Interviewer: The target is the nucleotide exchange factor GrpE from a Verrucomicrobiales bacterium, possibly just one domain: METTDKISQMRAHLEQFKEMQHRAKIRLERLAELSMEIEDKLREKDFADRVSELFGIAANFEEKIDNLIFDYEIERNRIQNEGA

The starting design is a 94-residue minibinder: DEDEDEDEDEEYRRRRRRHIRRRIREYLRILAVLFPAFLFRVGELLEAIAEGGESEEEVEERVERIERLVRRYRRLAAKLLKKIRKLLEELAEA

Here is the predicted structure of the unmutated complex.
């Protein structure tokens, strides 16, 4: 695979990762709102607890994809500089 | 060679510090969205109590709902604050 093709594919992957990260941040907000709504309006504490667990999972996902994006950009830059 | 390695290390550390600060701001923005939603729900319950006309038992039920919302919000906020704390520790070391 040509270095230019690899860098191009890595940029495309980064766009996908960044979109996933953006959606994960929105999901955090919605899960928190749902957790509070389910507990208070529906009085379903156990389901509200499960939604709060999903909030925690989504927060961990967002953190991990952020780390991936950061490392992936560094690796792409390293490959690009070697090709120069 | 030594100068180039030092420059790359310095650039990596600067980039990492900027990134950590951005992340902290992002978590703070999410917390800023969560807090008004929490306050609105508590405010509705407090207004209902203040209007009066409810039995002691009905008022106590609304107080219990407020207490549950406070605990729920604390748990949600704590998950984000834990990540902020970790980032602050990383920033101090960077």
């Amino acid at each position: 695979m040509e270095t230019t093709d690899k860098i191009s594919q890595m940029r495309a992957h980064l766009e996908q990762f960044k979109e996933m990260q953006h959606r994960a941040k929105i999901r955090l907000e919605r899960l928190a709102e749902l957790s509070m709504e389910i507990e208070d309006k529906l009085r379903e504490k156990d389901f509200a607890d499960r939604v709060s667990e999903l909030f925690g999972i989504a927060a961990n996902f967002e953190e991990k994809i952020d780390n991936l994006i950061f490392d992936y950009e560094i690796e792409r830059n390293r490959i690009q500089n070697e090709g120069a | 060679d030594e100068d180039e390695d030092e420059d790359e290390d310095e650039e990596y550390r600067r980039r990492r510090r900027r990134h950590i600060r951005r992340r902290i701001r992002e978590y703070l923005r999410i917390l800023a969205v969560l807090f008004p939603a929490f306050l609105f729900r508590v405010g509705e319950l407090l207004e209902a109590i203040a209007e009066g006309g409810e039995s002691e038992e009905e008022v106590e039920e609304r107080v219990e709902r407020i207490e549950r919302l406070v605990r729920r919000y604390r748990r949600l906020a704590a998950k984000l604050l834990k990540k902020i704390r970790k980032l602050l520790e990383e920033l101090a070391e960077a």

Where do they meet?

Designer: Two binder helices lie against a mostly helical, acid-rich target surface with nonpolar spots at A32, M36, F55 and F70. Every structure and outcome here is a computed prediction, not a laboratory measurement.

Interviewer: Taking that binder as our template, what does D1N+K79I do?

Designer: D1 has no steady contact, while K79 rests on target F55 and G56. The mutant is a predicted gain and becomes the template. I79 keeps both contacts and may suit that nonpolar patch better, though N1's share is unknown.

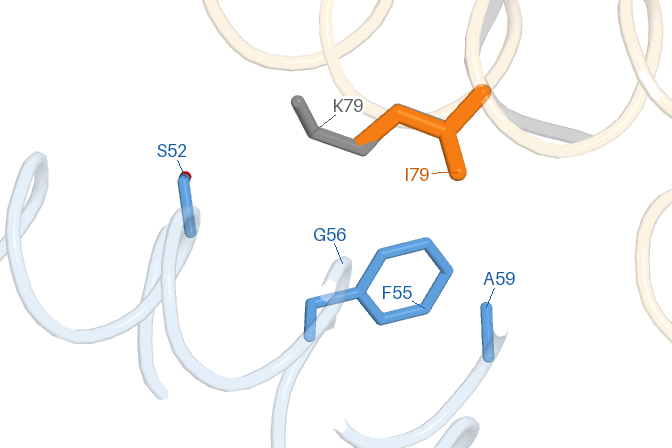
K79I near target F55 and G56, with the old side chain gray, the new orange and the target blue. The close-ups each come from a single predicted structure, whose polar contacts are dashed; the text counts only contacts that most of the models share.

Interviewer: And R23Q+V63L?

Designer: R23 forms salt bridges with target E62 and D66 but sits near the positive K25; V63 makes no steady contact. The pair is predicted to be tolerated, without replacing the template. Q23 hydrogen-bonds to E62 and touches D66, perhaps trading lost attraction for less repulsion.

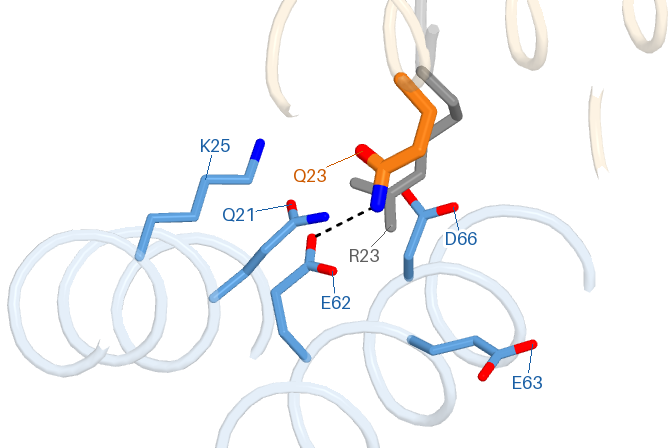
R23Q beside target K25, E62 and D66.

Interviewer: What about H19E+R23Y?

Designer: H19 hydrogen-bonds to target D66 and leans on F70, near R23's salt bridges. A large predicted loss follows, with no reliable pose. Adding an acid while removing a positive charge plausibly suits this acidic patch poorly.

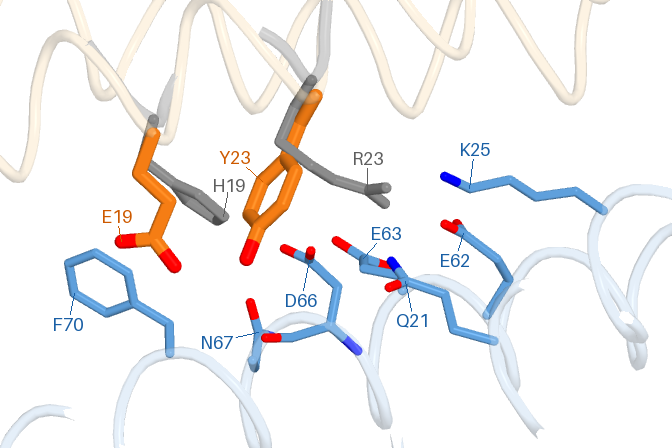
H19E+R23Y laid onto the template's pose, near target E62, D66 and F70.

Interviewer: Next, L45I+L76A?

Designer: L45 grazes target D40, and L76 lies against A32, S52 and F55. The prediction is essentially unchanged, so the template stays. A76 keeps only F55, suggesting that leucine's full bulk is dispensable.

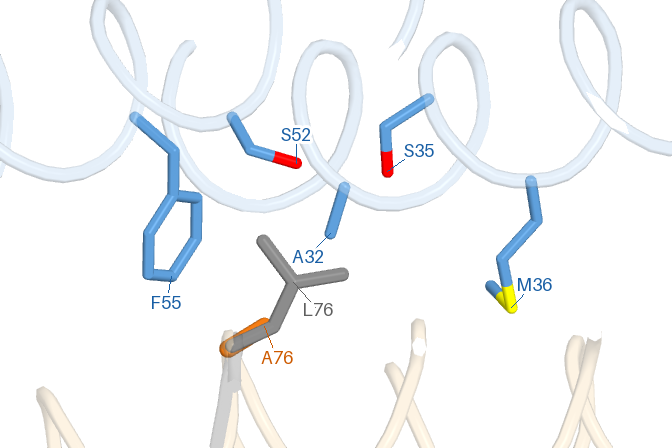
L76A facing target A32, S52 and F55.

Interviewer: How does L34K+R65A fare?

Designer: In the template, L34 contacts target A32 and F55, and R65 pairs with D40. This is predicted to be damaging. K34 shifts to target E29 and A65 loses contact, so lost packing and a lost salt bridge could both matter.

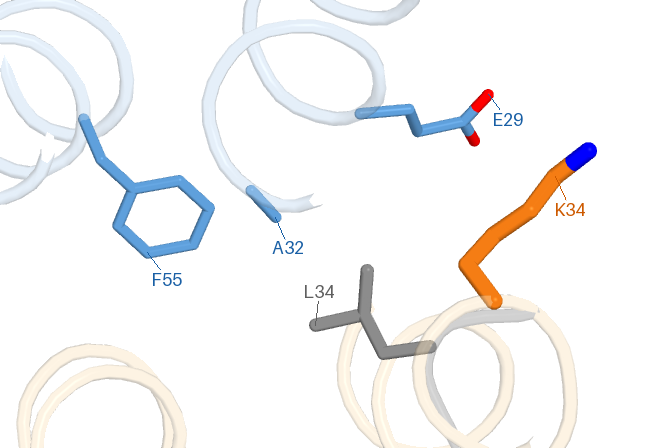
L34K near target E29, A32 and F55.

Interviewer: And Y27L+L34K?

Designer: Besides L34, this replaces Y27, which hydrogen-bonds to target E62. It is a predicted loss. Leucine cannot make that bond, and K34 again leaves the nonpolar patch, while binder R41 slips off target M36 and E37.

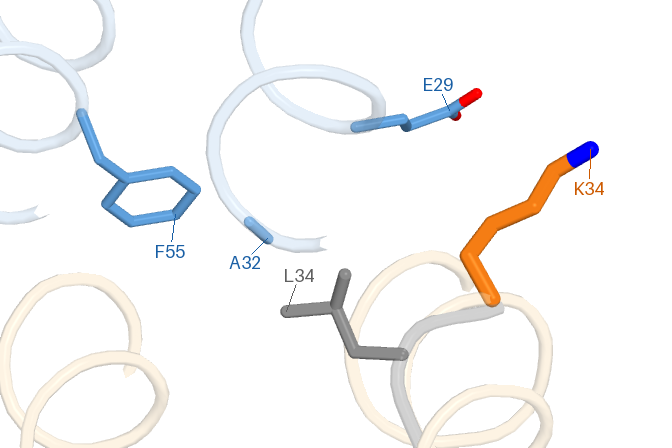
L34K with target E29, A32 and F55.

Interviewer: What happens with R23P+I79L?

Designer: R23 bridges to target E62 and D66; I79 covers F55 and G56. The mutant is predicted to be severely damaging, and its placement is uncertain. Proline may disrupt the first helix, though L79's effect cannot be separated.

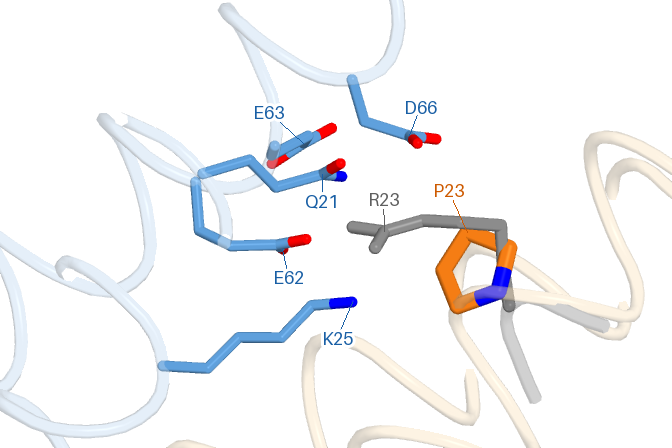
R23P near target E62 and D66.

Interviewer: How about R23H+R68I?

Designer: R23 holds those two acids, and R68 lies against target E39. The result is a predicted loss. H23 hydrogen-bonds to both acids and I68 still touches E39, but shedding two positive charges may weaken attraction to this surface.

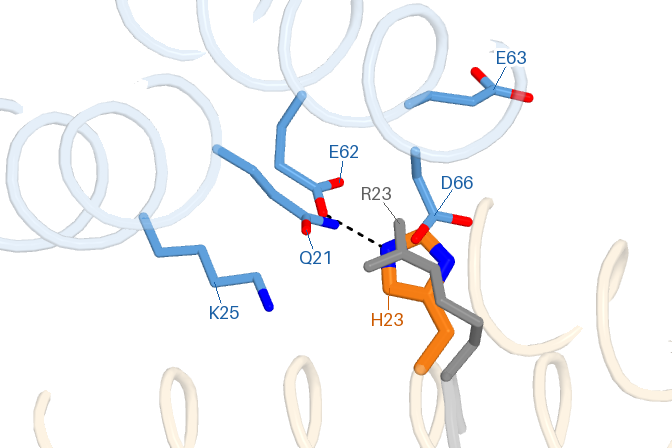
R23H beside target E62 and D66.

Interviewer: What of R72S+L80R?

Designer: R72 forms salt bridges with target E39 and D49, hydrogen-bonds to S52 and A48's backbone, and touches M36. L80 sits on target F55. The predicted loss is large, leaving no trustworthy pose. Serine is probably too short for that network, and arginine puts charge against an aromatic patch.

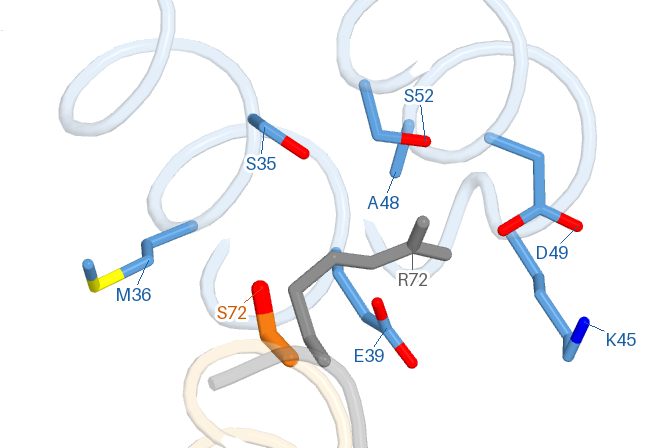
R72S among target E39, A48, D49 and S52.

Interviewer: And E26D+K83R?

Designer: E26 pairs with target K25. K83 pairs with target E63, hydrogen-bonds to N60 and touches A59. These substitutions are predicted to be damaging. Both salt bridges survive, but R83 bonds to A59's backbone instead of N60, so geometry may matter alongside charge.

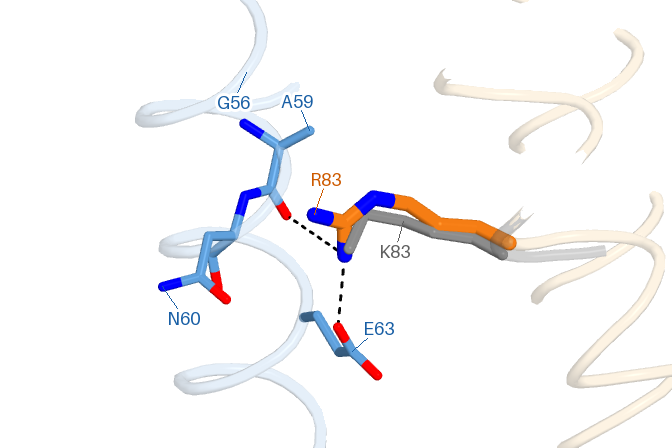
K83R near target A59, N60 and E63.

Interviewer: Where does L76Q+I79Y lead?

Designer: Both original residues touch target F55, with L76 also reaching A32 and S52, and I79 reaching G56. It leads to a predicted loss. Q76 gains a hydrogen bond to target S35, but Y79 leaves F55. The patch probably prefers compact nonpolar groups.

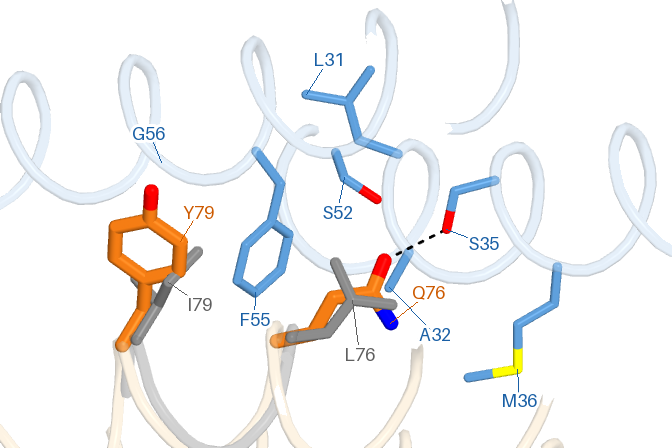
L76Q+I79Y around target S35, F55 and G56.

Interviewer: What about V33N+L34K?

Designer: V33 rests on target E29, beside L34 on A32 and F55. The combination is predicted to be damaging. N33 hardly reaches E29, and K34 finds a salt bridge with target E33 that apparently cannot repay the lost packing.

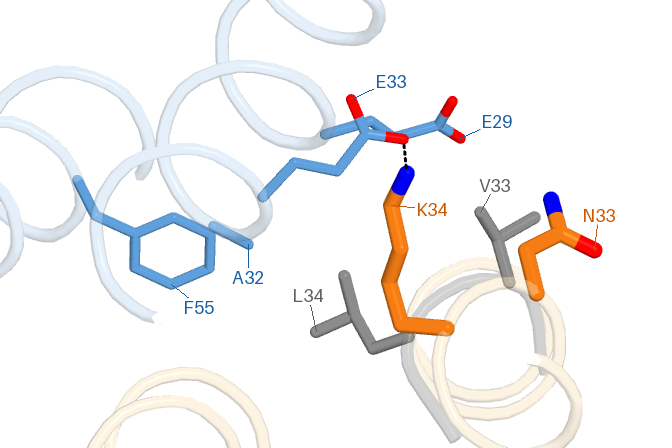
V33N+L34K near target E29, E33 and F55.

Interviewer: And V33I+L34E, at those same positions?

Designer: Starting from the same contacts, this gives a large predicted loss. I33 only brushes target E29, while E34 loses F55 and approaches the negative E33, likely adding repulsion to poorer packing.

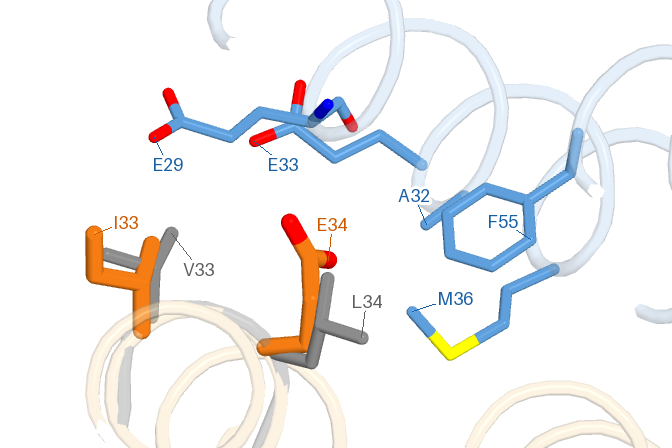
V33I+L34E facing target E29, E33 and F55.

Interviewer: How does F38M+R65F do?

Designer: F38 skims target M36, and R65 pairs with D40 near R43. The mutant is a predicted loss. M38 stays marginal, and F65 lies against target E39, D40 and R43. As with alanine, the missing salt bridge may be costly.

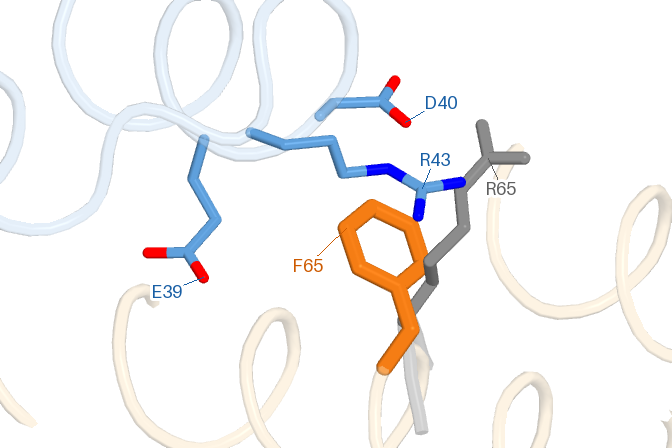
R65F beside target E39, D40 and R43.

Interviewer: What about R23Q+A37K?

Designer: R23 pairs with target E62 and D66, while A37 scarcely reaches E33 and M36. This is predicted to be advantageous and becomes the template. Q23 again hydrogen-bonds to E62, and K37 adds a salt bridge with E33. That charge match plausibly helps, though neither substitution appears alone.

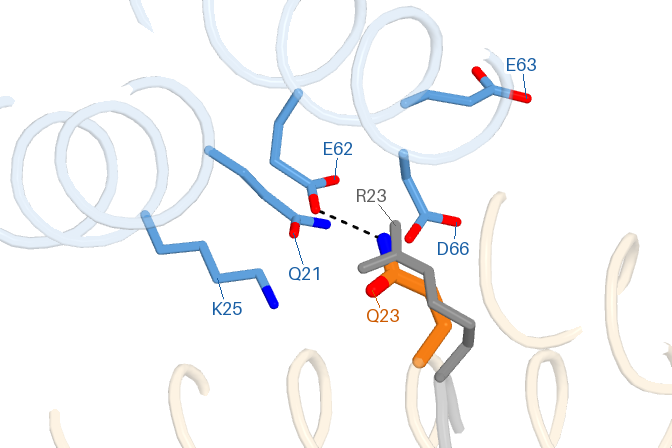
R23Q with target K25, E62 and D66.

Interviewer: From there, F38H+L69V?

Designer: F38 and L69 both now contact target M36, and L69 also touches D40. The pair is predicted to be strongly damaging. H38 barely reaches M36 and V69 keeps only D40, suggesting that the methionine needs nonpolar cover.

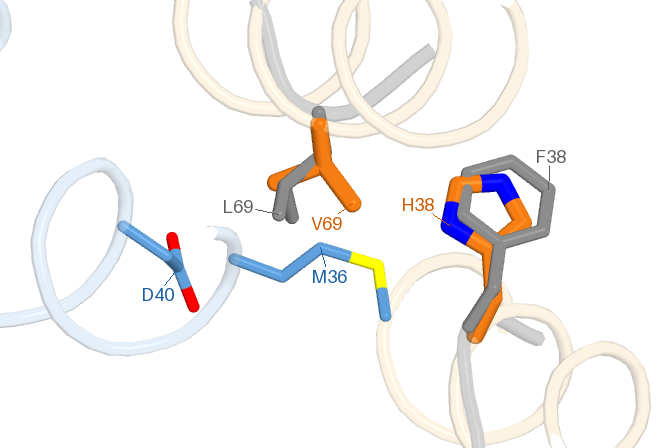
F38H+L69V around target M36 and D40.

Interviewer: And E26Y+Y27N?

Designer: E26 pairs with target K25, and Y27 hydrogen-bonds to and lies against E62. A predicted loss results. Y26 spreads over target K25, L28 and E62, but N27 loses contact. The new packing seemingly cannot replace both polar links.

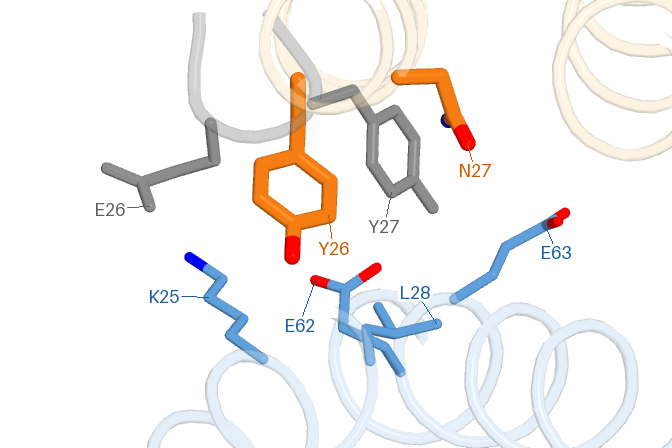
E26Y+Y27N near target K25, L28 and E62.

Interviewer: What does R16W+R72Y do?

Designer: R16 leans on target F70, and R72 holds its network around E39 and D49. The predicted loss is large. W16 still touches F70, and Y72 hydrogen-bonds to D49, but both salt bridges vanish. Position 72 probably needs charge as well as reach.

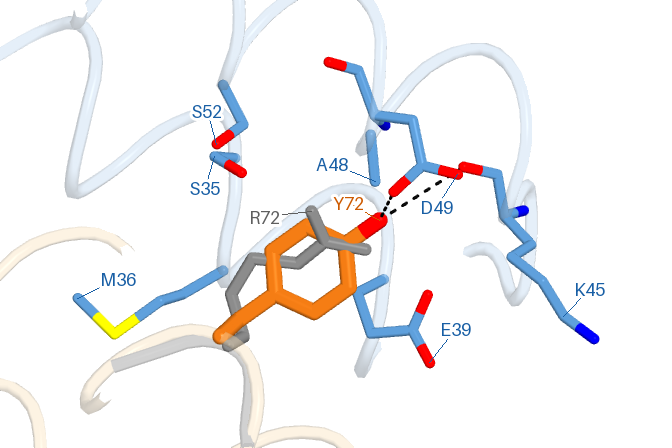
R72Y among target E39, K45 and D49.

Interviewer: And L34I+L45H?

Designer: L34 now touches target E29 and A32, while L45 grazes D40. The mutant is a predicted gain and becomes the template. I34 contacts A32 and F55, and H45 hydrogen-bonds to D40. Better nonpolar fit, a polar partner for the acid, or both could explain it.

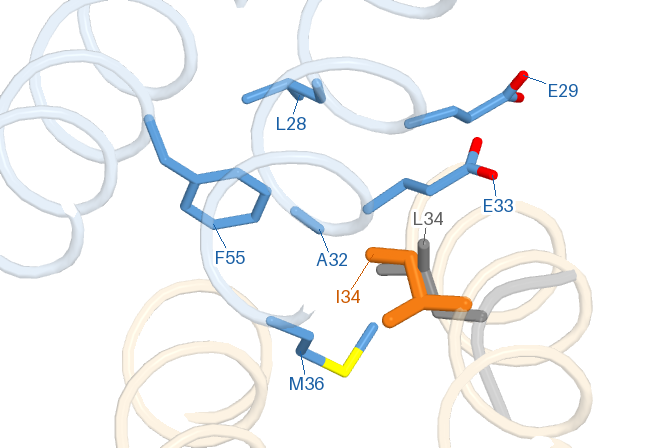
L34I near target E29, A32 and F55.

Interviewer: Which design comes out best overall?

Designer: That one, carrying D1N+R23Q+L34I+A37K+L45H+K79I. It is a large predicted gain over the start, with a confidently modelled interface.

Its sequence is: NEDEDEDEDEEYRRRRRRHIRRQIREYLRILAVIFPKFLFRVGEHLEAIAEGGESEEEVEERVERIERLVRRYRRLAAILLKKIRKLLEELAEA

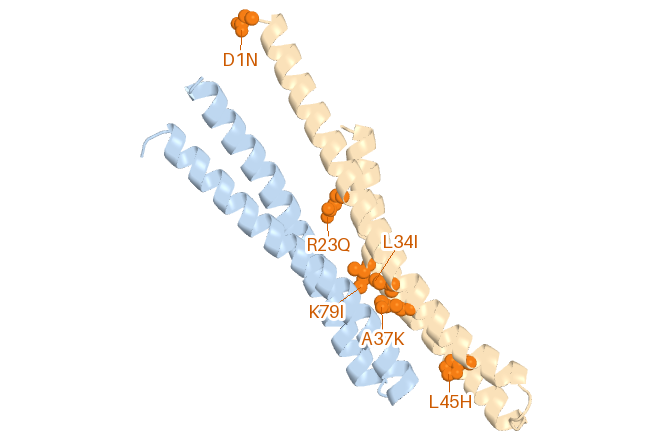
The final complex, with the target pale blue, the binder pale orange and substituted side chains as orange spheres.

Interviewer: So what does this target want from a binder?

Designer: The predictions favor nonpolar packing surrounded by matched polar groups, although paired substitutions leave individual roles uncertain. Binder I34, L76, I79 and L80 cover target F55, with alanine tolerated at 76, and the models prefer keeping F38 and L69 near target M36.

Around that, they favor binder R72 for target E39 and D49, R65 and H45 for D40, K37 for E33, K83 for E63, and E26 for K25. Binder H19, Y27 and glutamine or arginine at 23 supply polar partners for target E62 and D66.

They disfavor charge at binder position 34, proline within the first helix, new acids facing target acids, and giving up arginine at 65 or 72.